Researcher: The target is transcription elongation factor NusA from Thermoprotei: MKIPFCTFCVKTRVFCNKCQSLLDSGEYSMLDVDVSDALLNIATGKMEETLRNVEYVKSYEIGNLVIVVLRGIRALPRSIIQQVEYELERALNKKVKVVEKGVNVNELASQLASPARILTTSTSWLPDGTTETIVRITRGELKRLPFKPSELARILSQISGTNIRVEITK

The starting design is an 84-residue minibinder: GFRLVEIEIFPLTKLTRYKFQEVRIKKDGTKVVNTITLVFDKNGKSVYYEFEQYVNGKLVKKKEGKNGLSFEEALSQFEKLANQ

Structure prediction before any mutation:
Amino acid sequence: MKIPFCTFCVKTRVFCNKCQSLLDSGEYSMLDVDVSDALLNIATGKMEETLRNVEYVKSYEIGNLVIVVLRGIRALPRSIIQQVEYELERALNKKVKVVEKGVNVNELASQLASPARILTTSTSWLPDGTTETIVRITRGELKRLPFKPSELARILSQISGTNIRVEITK
Amino acid sequence: GFRLVEIEIFPLTKLTRYKFQEVRIKKDGTKVVNTITLVFDKNGKSVYYEFEQYVNGKLVKKKEGKNGLSFEEALSQFEKLANQ
């Protein structure tokens, strides 16, 4: 298990210059420290060999859900991923969803919008090379949407690194 | 040449729509916009195609239909049509 902080810094919450700089720059937050700590505990137990080459990338929070982005989990069985989510939920006392770095935005949007159904998702390529993605949800589905449309757009944009909007249609 | 300008995914019907566009400006300033729309089902089979040509903002040519063409076959067919 690879994390962006020193193990000592994460475990003691006393940060060396490098780890403190990661926090001060805003690249990481105390959420990332908490998740890294929990992942180290999981990775030193029964799952040590399974998680050996997995790298922690970043976590994001939306409502009571923490989305944990890892690299190197594509080959792992779904049951292993579910076990990691379960252990993280116990450690963080929050709902957890684990995703691979580079997850398909359309799939993630559908999962986060559930039980609300997405009407369409469109991506347009402008001549200047920029893109815009619009996730469309009908007004009748709003009551089923677990997050505010603006928060959903924010989290999807942060995770993907692209311009994503959520539009409410008739 | 044609470039991809839009992809739209319809999760409930599992259709995917691609739009390709080519803009030509003739020497006399005439603007020709050729647009190809292709819709594929979940199995990667084309279930709808459309070609539209606009000259100075007016629709002058439209062809549409259903076919079972692959993505590559459909794109090649309409690239030839746009060059006529």

Where do they meet?

Modeller: The binder's first strand pairs with the target strand running through T121, T123 and W125. Nearby on the target are N106 in a helix, R117, I118 and R136. All structures and interface effects here are computed predictions, not measurements.

Researcher: Take E8->D/I9->S. Binder E8 hydrogen-bonds to target T120, lies against T120 and S122, and forms a salt bridge with R136. I9 touches N106 and pairs with T121's backbone.

Modeller: Predicted binding is much weaker, with no reliable placement of the binder. Aspartate may be too short for R136, and serine offers little packing surface.

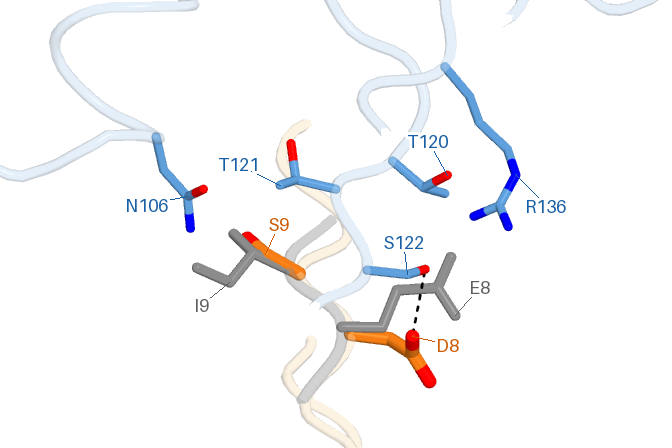
E8->D/I9->S near N106, T120 and R136, with old side chains gray, new ones orange and target residues blue. Only one of the repeated predictions is pictured each time, with dashes for its possible hydrogen bonds; the discussion ignores those that don't recur across predictions.

Researcher: What about V5->W/E6->L/E8->S/P11->S? V5 pairs with W125's backbone, E6 skims S122 through W125, E8 holds R136, and P11 rests on I118.

Modeller: The modelled interface deteriorates badly, leaving the docking uncertain. Serine cannot form the salt bridge, though any of these changes could contribute.

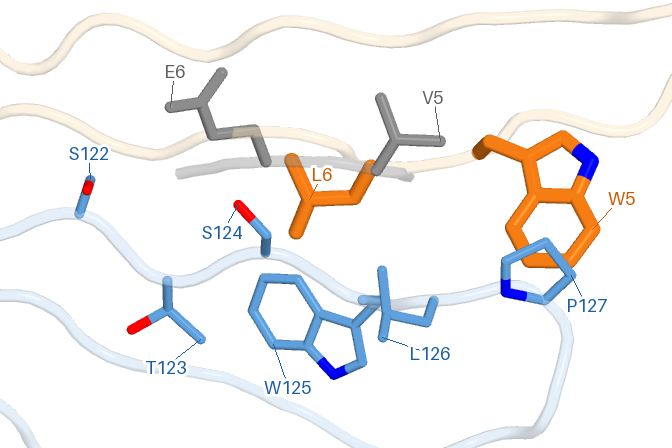
V5->W/E6->L overlaid on the earlier pose, beside target S122 through P127.

Researcher: And E6->D/E8->L, at the lightly engaged glutamate and the one bound to T120 and R136?

Modeller: It comes out far behind in the prediction, without a dependable pose. Leucine has neither charge nor a side-chain hydrogen-bond acceptor, which probably matters here.

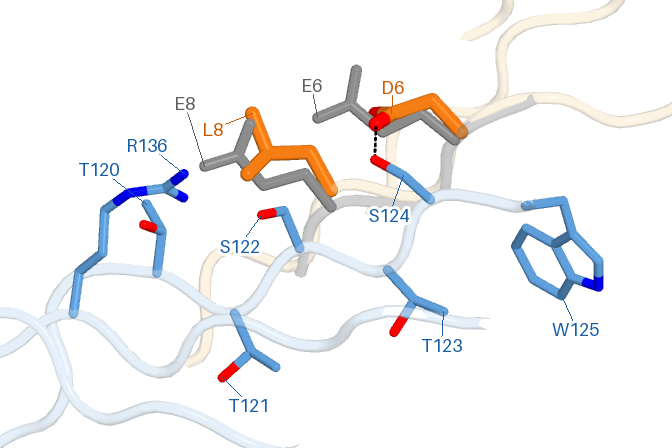
E6->D/E8->L near target T120, S122 and R136.

Researcher: Next is I7->Q/I9->T. I7 pairs with T123 and leans on W125, while I9 meets T121 and N106.

Modeller: Predicted binding is reduced. The backbone bonds survive and Q7 still meets W125, but T9 loses N106, perhaps because threonine is smaller.

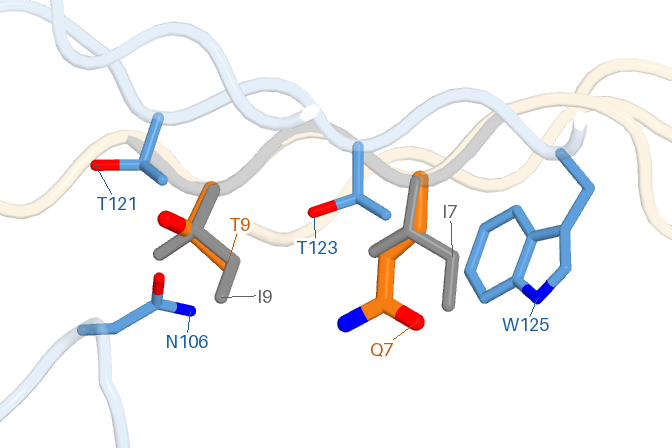
I7->Q/I9->T with target N106, T121, T123 and W125.

Researcher: R3->T/E8->D? R3 has no lasting target contact, and E8 reaches T120 and R136.

Modeller: That is predicted to destabilize the complex severely, and no convincing pose emerges. Since R3 is outside the interface, I suspect position 8 needs reach as well as charge.

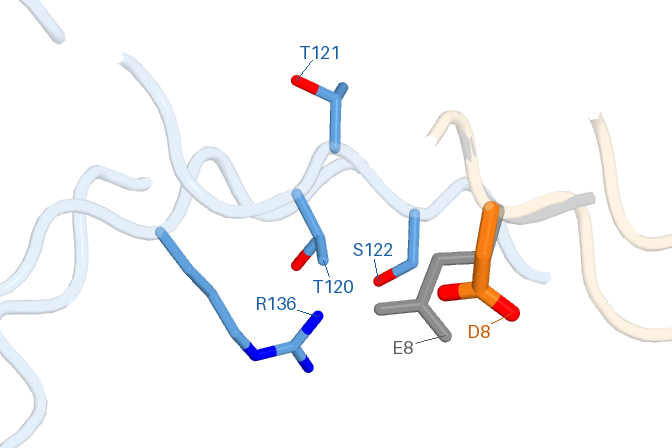
E8->D overlaid on the earlier pose, near target T120 and R136.

Researcher: How does E8->L/P11->M fare, replacing the partners of R136 and I118?

Modeller: Predicted binding is essentially unchanged. However, the binder sits differently, and neither new residue keeps a steady contact. So this doesn't show that leucine suits the original site, and the baseline stays.

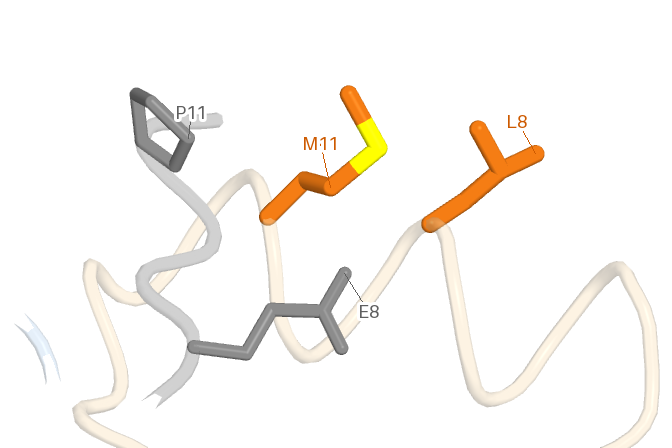
E8->L/P11->M with the old binder overlaid on the new pose, and no target residue close enough to draw.

Researcher: Consider E6->F/L12->D. E6 only brushes the target strand, and L12 lies against R117.

Modeller: The modelled interface improves, making this the baseline. F6 settles on S122 and S124, while D12 hardly meets R117. The ring probably covers those small serines well, though the changes aren't separated.

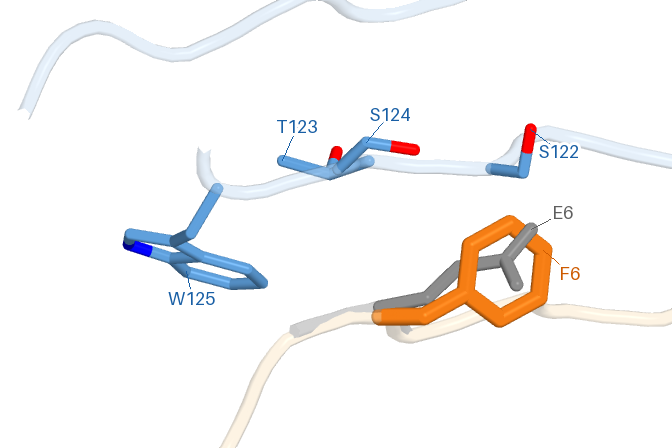
E6->F beside target S122 through W125.

Researcher: From there, F6->Y/E8->H/P11->R/D12->Q? F6 covers the serines, E8 binds R136, P11 now grazes I118 through T120, and D12 grazes R117.

Modeller: Predicted binding falls sharply, with no trustworthy pose. Histidine lacks glutamate's negative charge, a plausible cause that prevents judging the other changes.

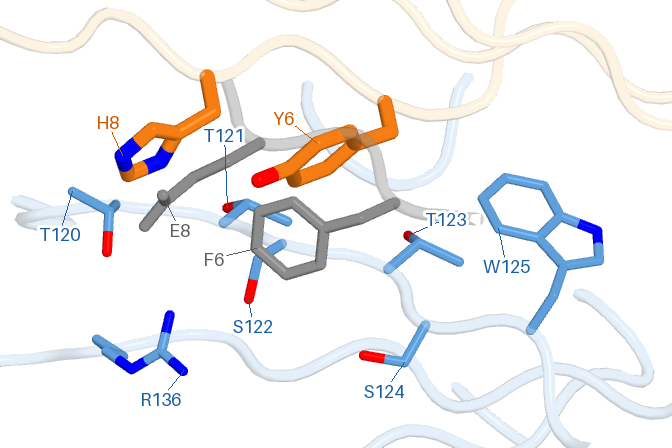
F6->Y/E8->H near target T120, S122, S124 and R136.

Researcher: What of I7->S/P11->Y? I7 meets T123 and W125, and P11 has just that glancing contact.

Modeller: This comes out ahead in the prediction and becomes the baseline. Y11 nestles against S110, I118, T120 and T121, and hydrogen-bonds to T121 and N106's backbone. Its own backbone pairs with L119, a bond proline cannot donate. S7 retains isoleucine's contacts, I9 gains packing on T121, and F6 slips off S124. Tyrosine probably drives the gain by bridging the target's helix and strand.

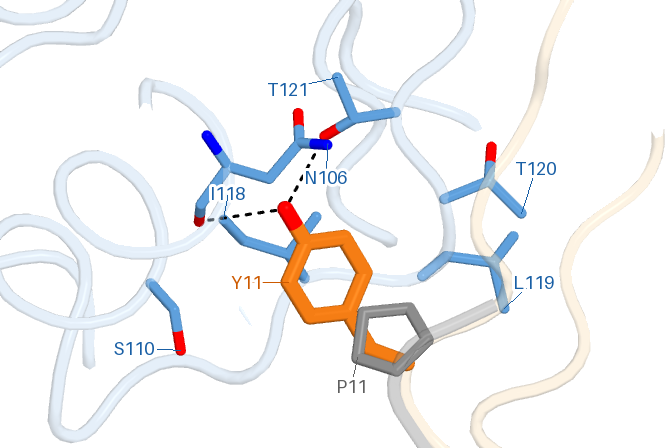
P11->Y among target N106, S110 and I118 through T121.

Researcher: Then L4->I/V5->A/E8->R/F10->W. L4 and V5 engage W125, E8 pairs with R136, and F10 rests on T120.

Modeller: The modelled interface deteriorates greatly, and the binder's position is unclear. Arginine at 8 would face another positive charge in R136, so repulsion may contribute.

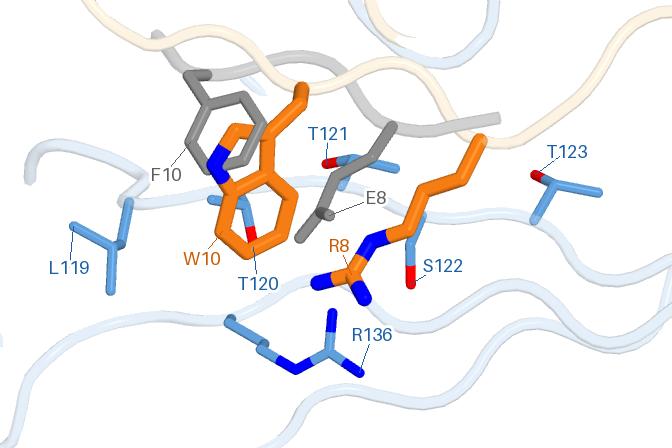
E8->R/F10->W overlaid on the earlier pose, near target T120 and R136.

Researcher: And S7->Q/E8->D/I9->T/Y11->R? These positions bind T123, R136, T121 and the helix, respectively.

Modeller: Predicted binding is far weaker. The binder relocates, with D8 grazing target C16, R11 hydrogen-bonding to target N17, and Q7 and T9 making no steady contact. Probably too many anchors go at once.

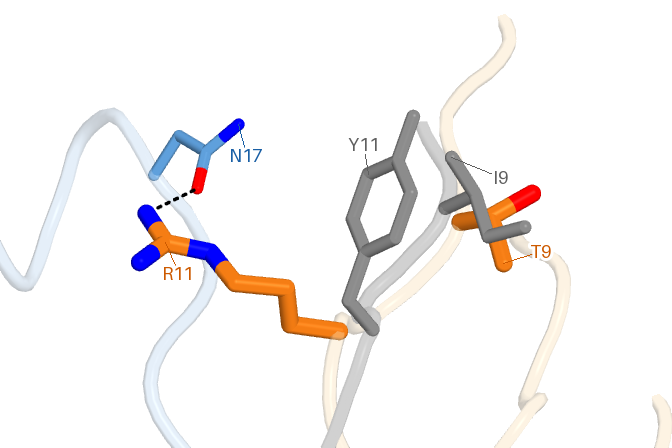
I9->T/Y11->R near target N17, with the old binder overlaid on the new pose.

Researcher: How about L4->I/I9->Y/I25->T/G68->L? L4 touches W125 and I9 touches T121. Binder I25, in the second strand, and G68, in a loop, have no regular target contact.

Modeller: The combination is predicted to stabilize the complex, so it carries forward. I4 stays on W125, and Y9 reaches N106 while keeping the T121 backbone bond. T25 and L68 remain outside the interface. The larger ring at 9 may help, but its effect isn't isolated.

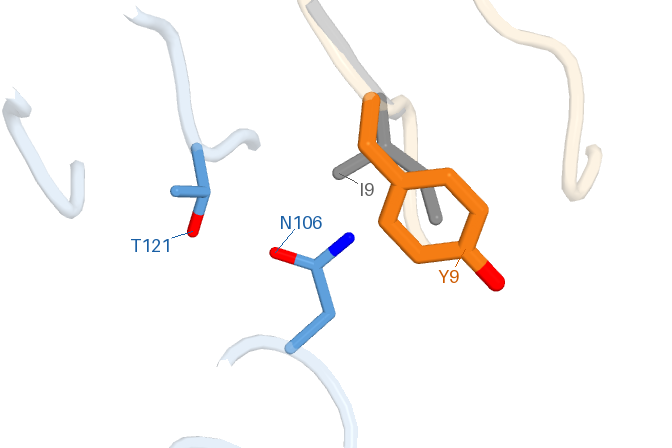
I9->Y beside target N106 and T121.

Researcher: V5->T/F6->K/E8->L/Y9->F? Their present partners include W125, the serines, R136 and N106, in that order.

Modeller: It lands far behind in the prediction, with no credible docking. Losing both the ring at 6 and the salt bridge could explain that.

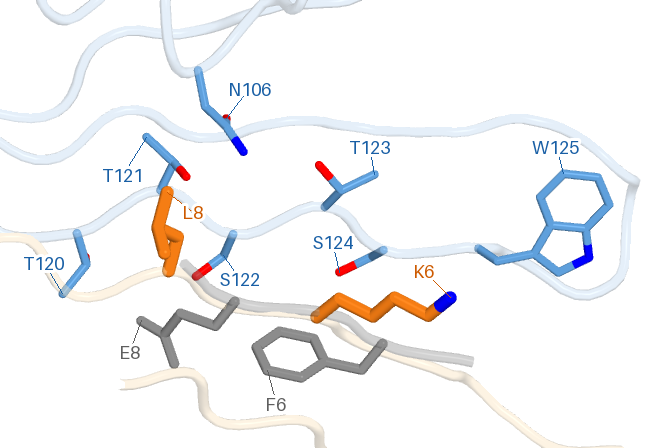
F6->K/E8->L near target T120, S122 and S124.

Researcher: What happens with S7->D/E8->Y, where S7 meets T123 and W125, and E8 meets T120 and R136?

Modeller: Predicted binding is greatly reduced, and the pose is unresolved. An acid at 7 apparently can't replace the one at 8, perhaps because neighboring strand side chains point opposite ways.

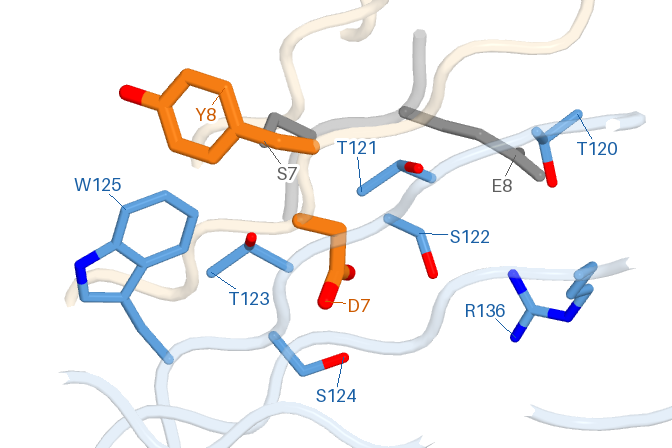
S7->D/E8->Y overlaid on the earlier pose, near target T123, W125 and R136.

Researcher: Take S7->E/Y11->P. S7 sits by T123 and W125, and Y11 spans helix and strand.

Modeller: The modelled interface deteriorates. E7 keeps serine's contacts, but P11 retains only I118. A new salt bridge from binder D12 to R117 doesn't compensate, which supports the inference that Y11 matters.

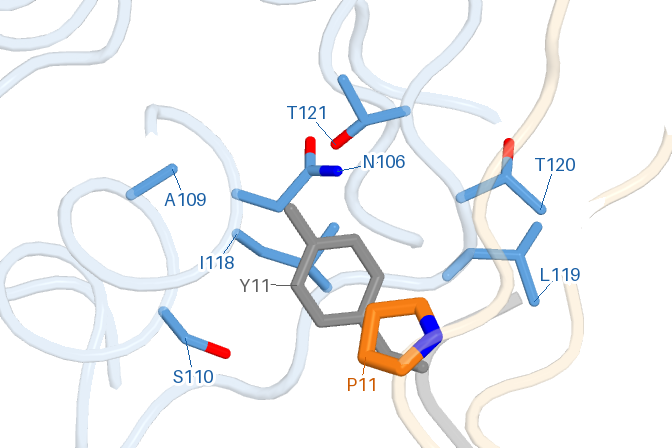
Y11->P among target N106, S110 and I118 through T121.

Researcher: And F6->L/E8->L, replacing the contacts with S122, S124, T120 and R136?

Modeller: That is predicted to destabilize the complex heavily, and no firm pose appears. The missing carboxylate is again a suspect, so leucine at 6 can't be judged alone.

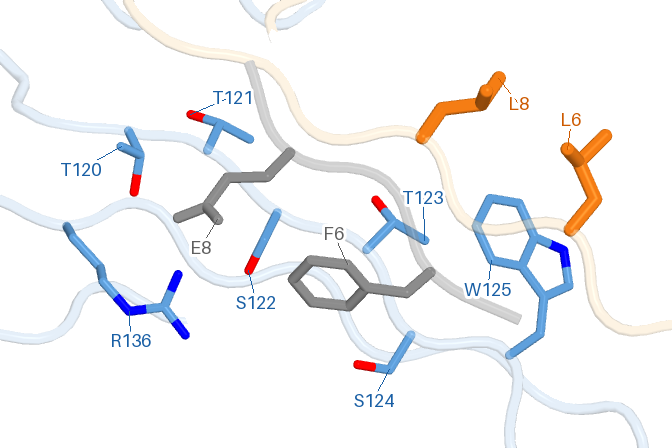
F6->L/E8->L overlaid on the earlier pose, near target S122, S124 and R136.

Researcher: What about I4->L/Y9->H? I4 lies on W125, and Y9 meets N106 and T121.

Modeller: Predicted binding is much weaker. The strand slides by two residues, so H9 pairs with T123 and touches W125, S7 pairs with W125, and L4 loses contact. Earlier baselines accommodate L4, so histidine is the likelier cause.

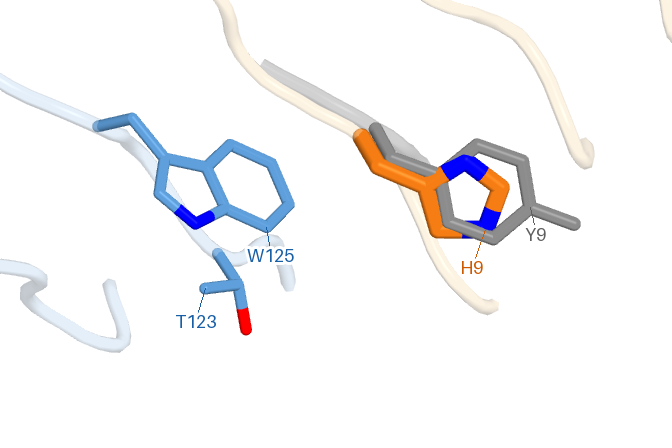
Y9->H near target T123 and W125, with the old binder overlaid on the new pose.

Researcher: Which design leads overall?

Modeller: The one from the I9->Y step, far ahead of the start in the prediction and with a confidently modelled interface. It carries L4->I/E6->F/I7->S/I9->Y/P11->Y/L12->D/I25->T/G68->L.

Its sequence is: GFRIVFSEYFYDTKLTRYKFQEVRTKKDGTKVVNTITLVFDKNGKSVYYEFEQYVNGKLVKKKEGKNLLSFEEALSQFEKLANQ

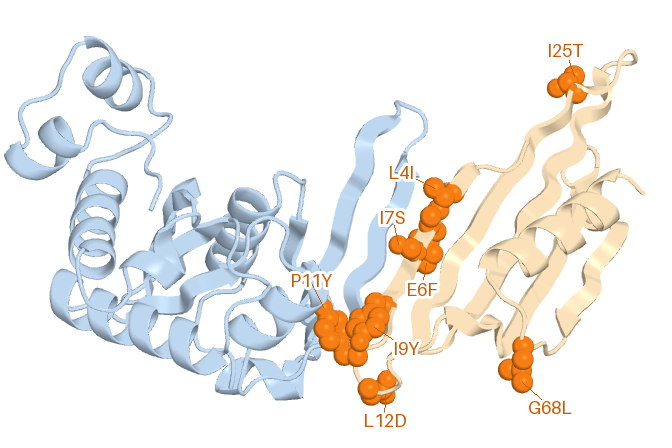
The final complex, with the target pale blue, the binder pale orange and changed side chains as orange spheres.

Researcher: So what does this target want?

Modeller: The predictions favor a strand whose backbone at 5, 7, 9 and 11 pairs with target W125, T123, T121 and L119. They favor glutamate at 8 for T120 and R136: no variant replacing it keeps a reliable original pose, although each has other changes too. They also favor an aliphatic residue at 4 against W125, phenylalanines at 6 and 10 over the serines and T120, and tyrosines at 9 and 11 toward the helix. Position 7 seems more tolerant. Avoid shortening, neutralizing or reversing the charged side chain at 8, small polar residues or histidine at 9, and proline at 11.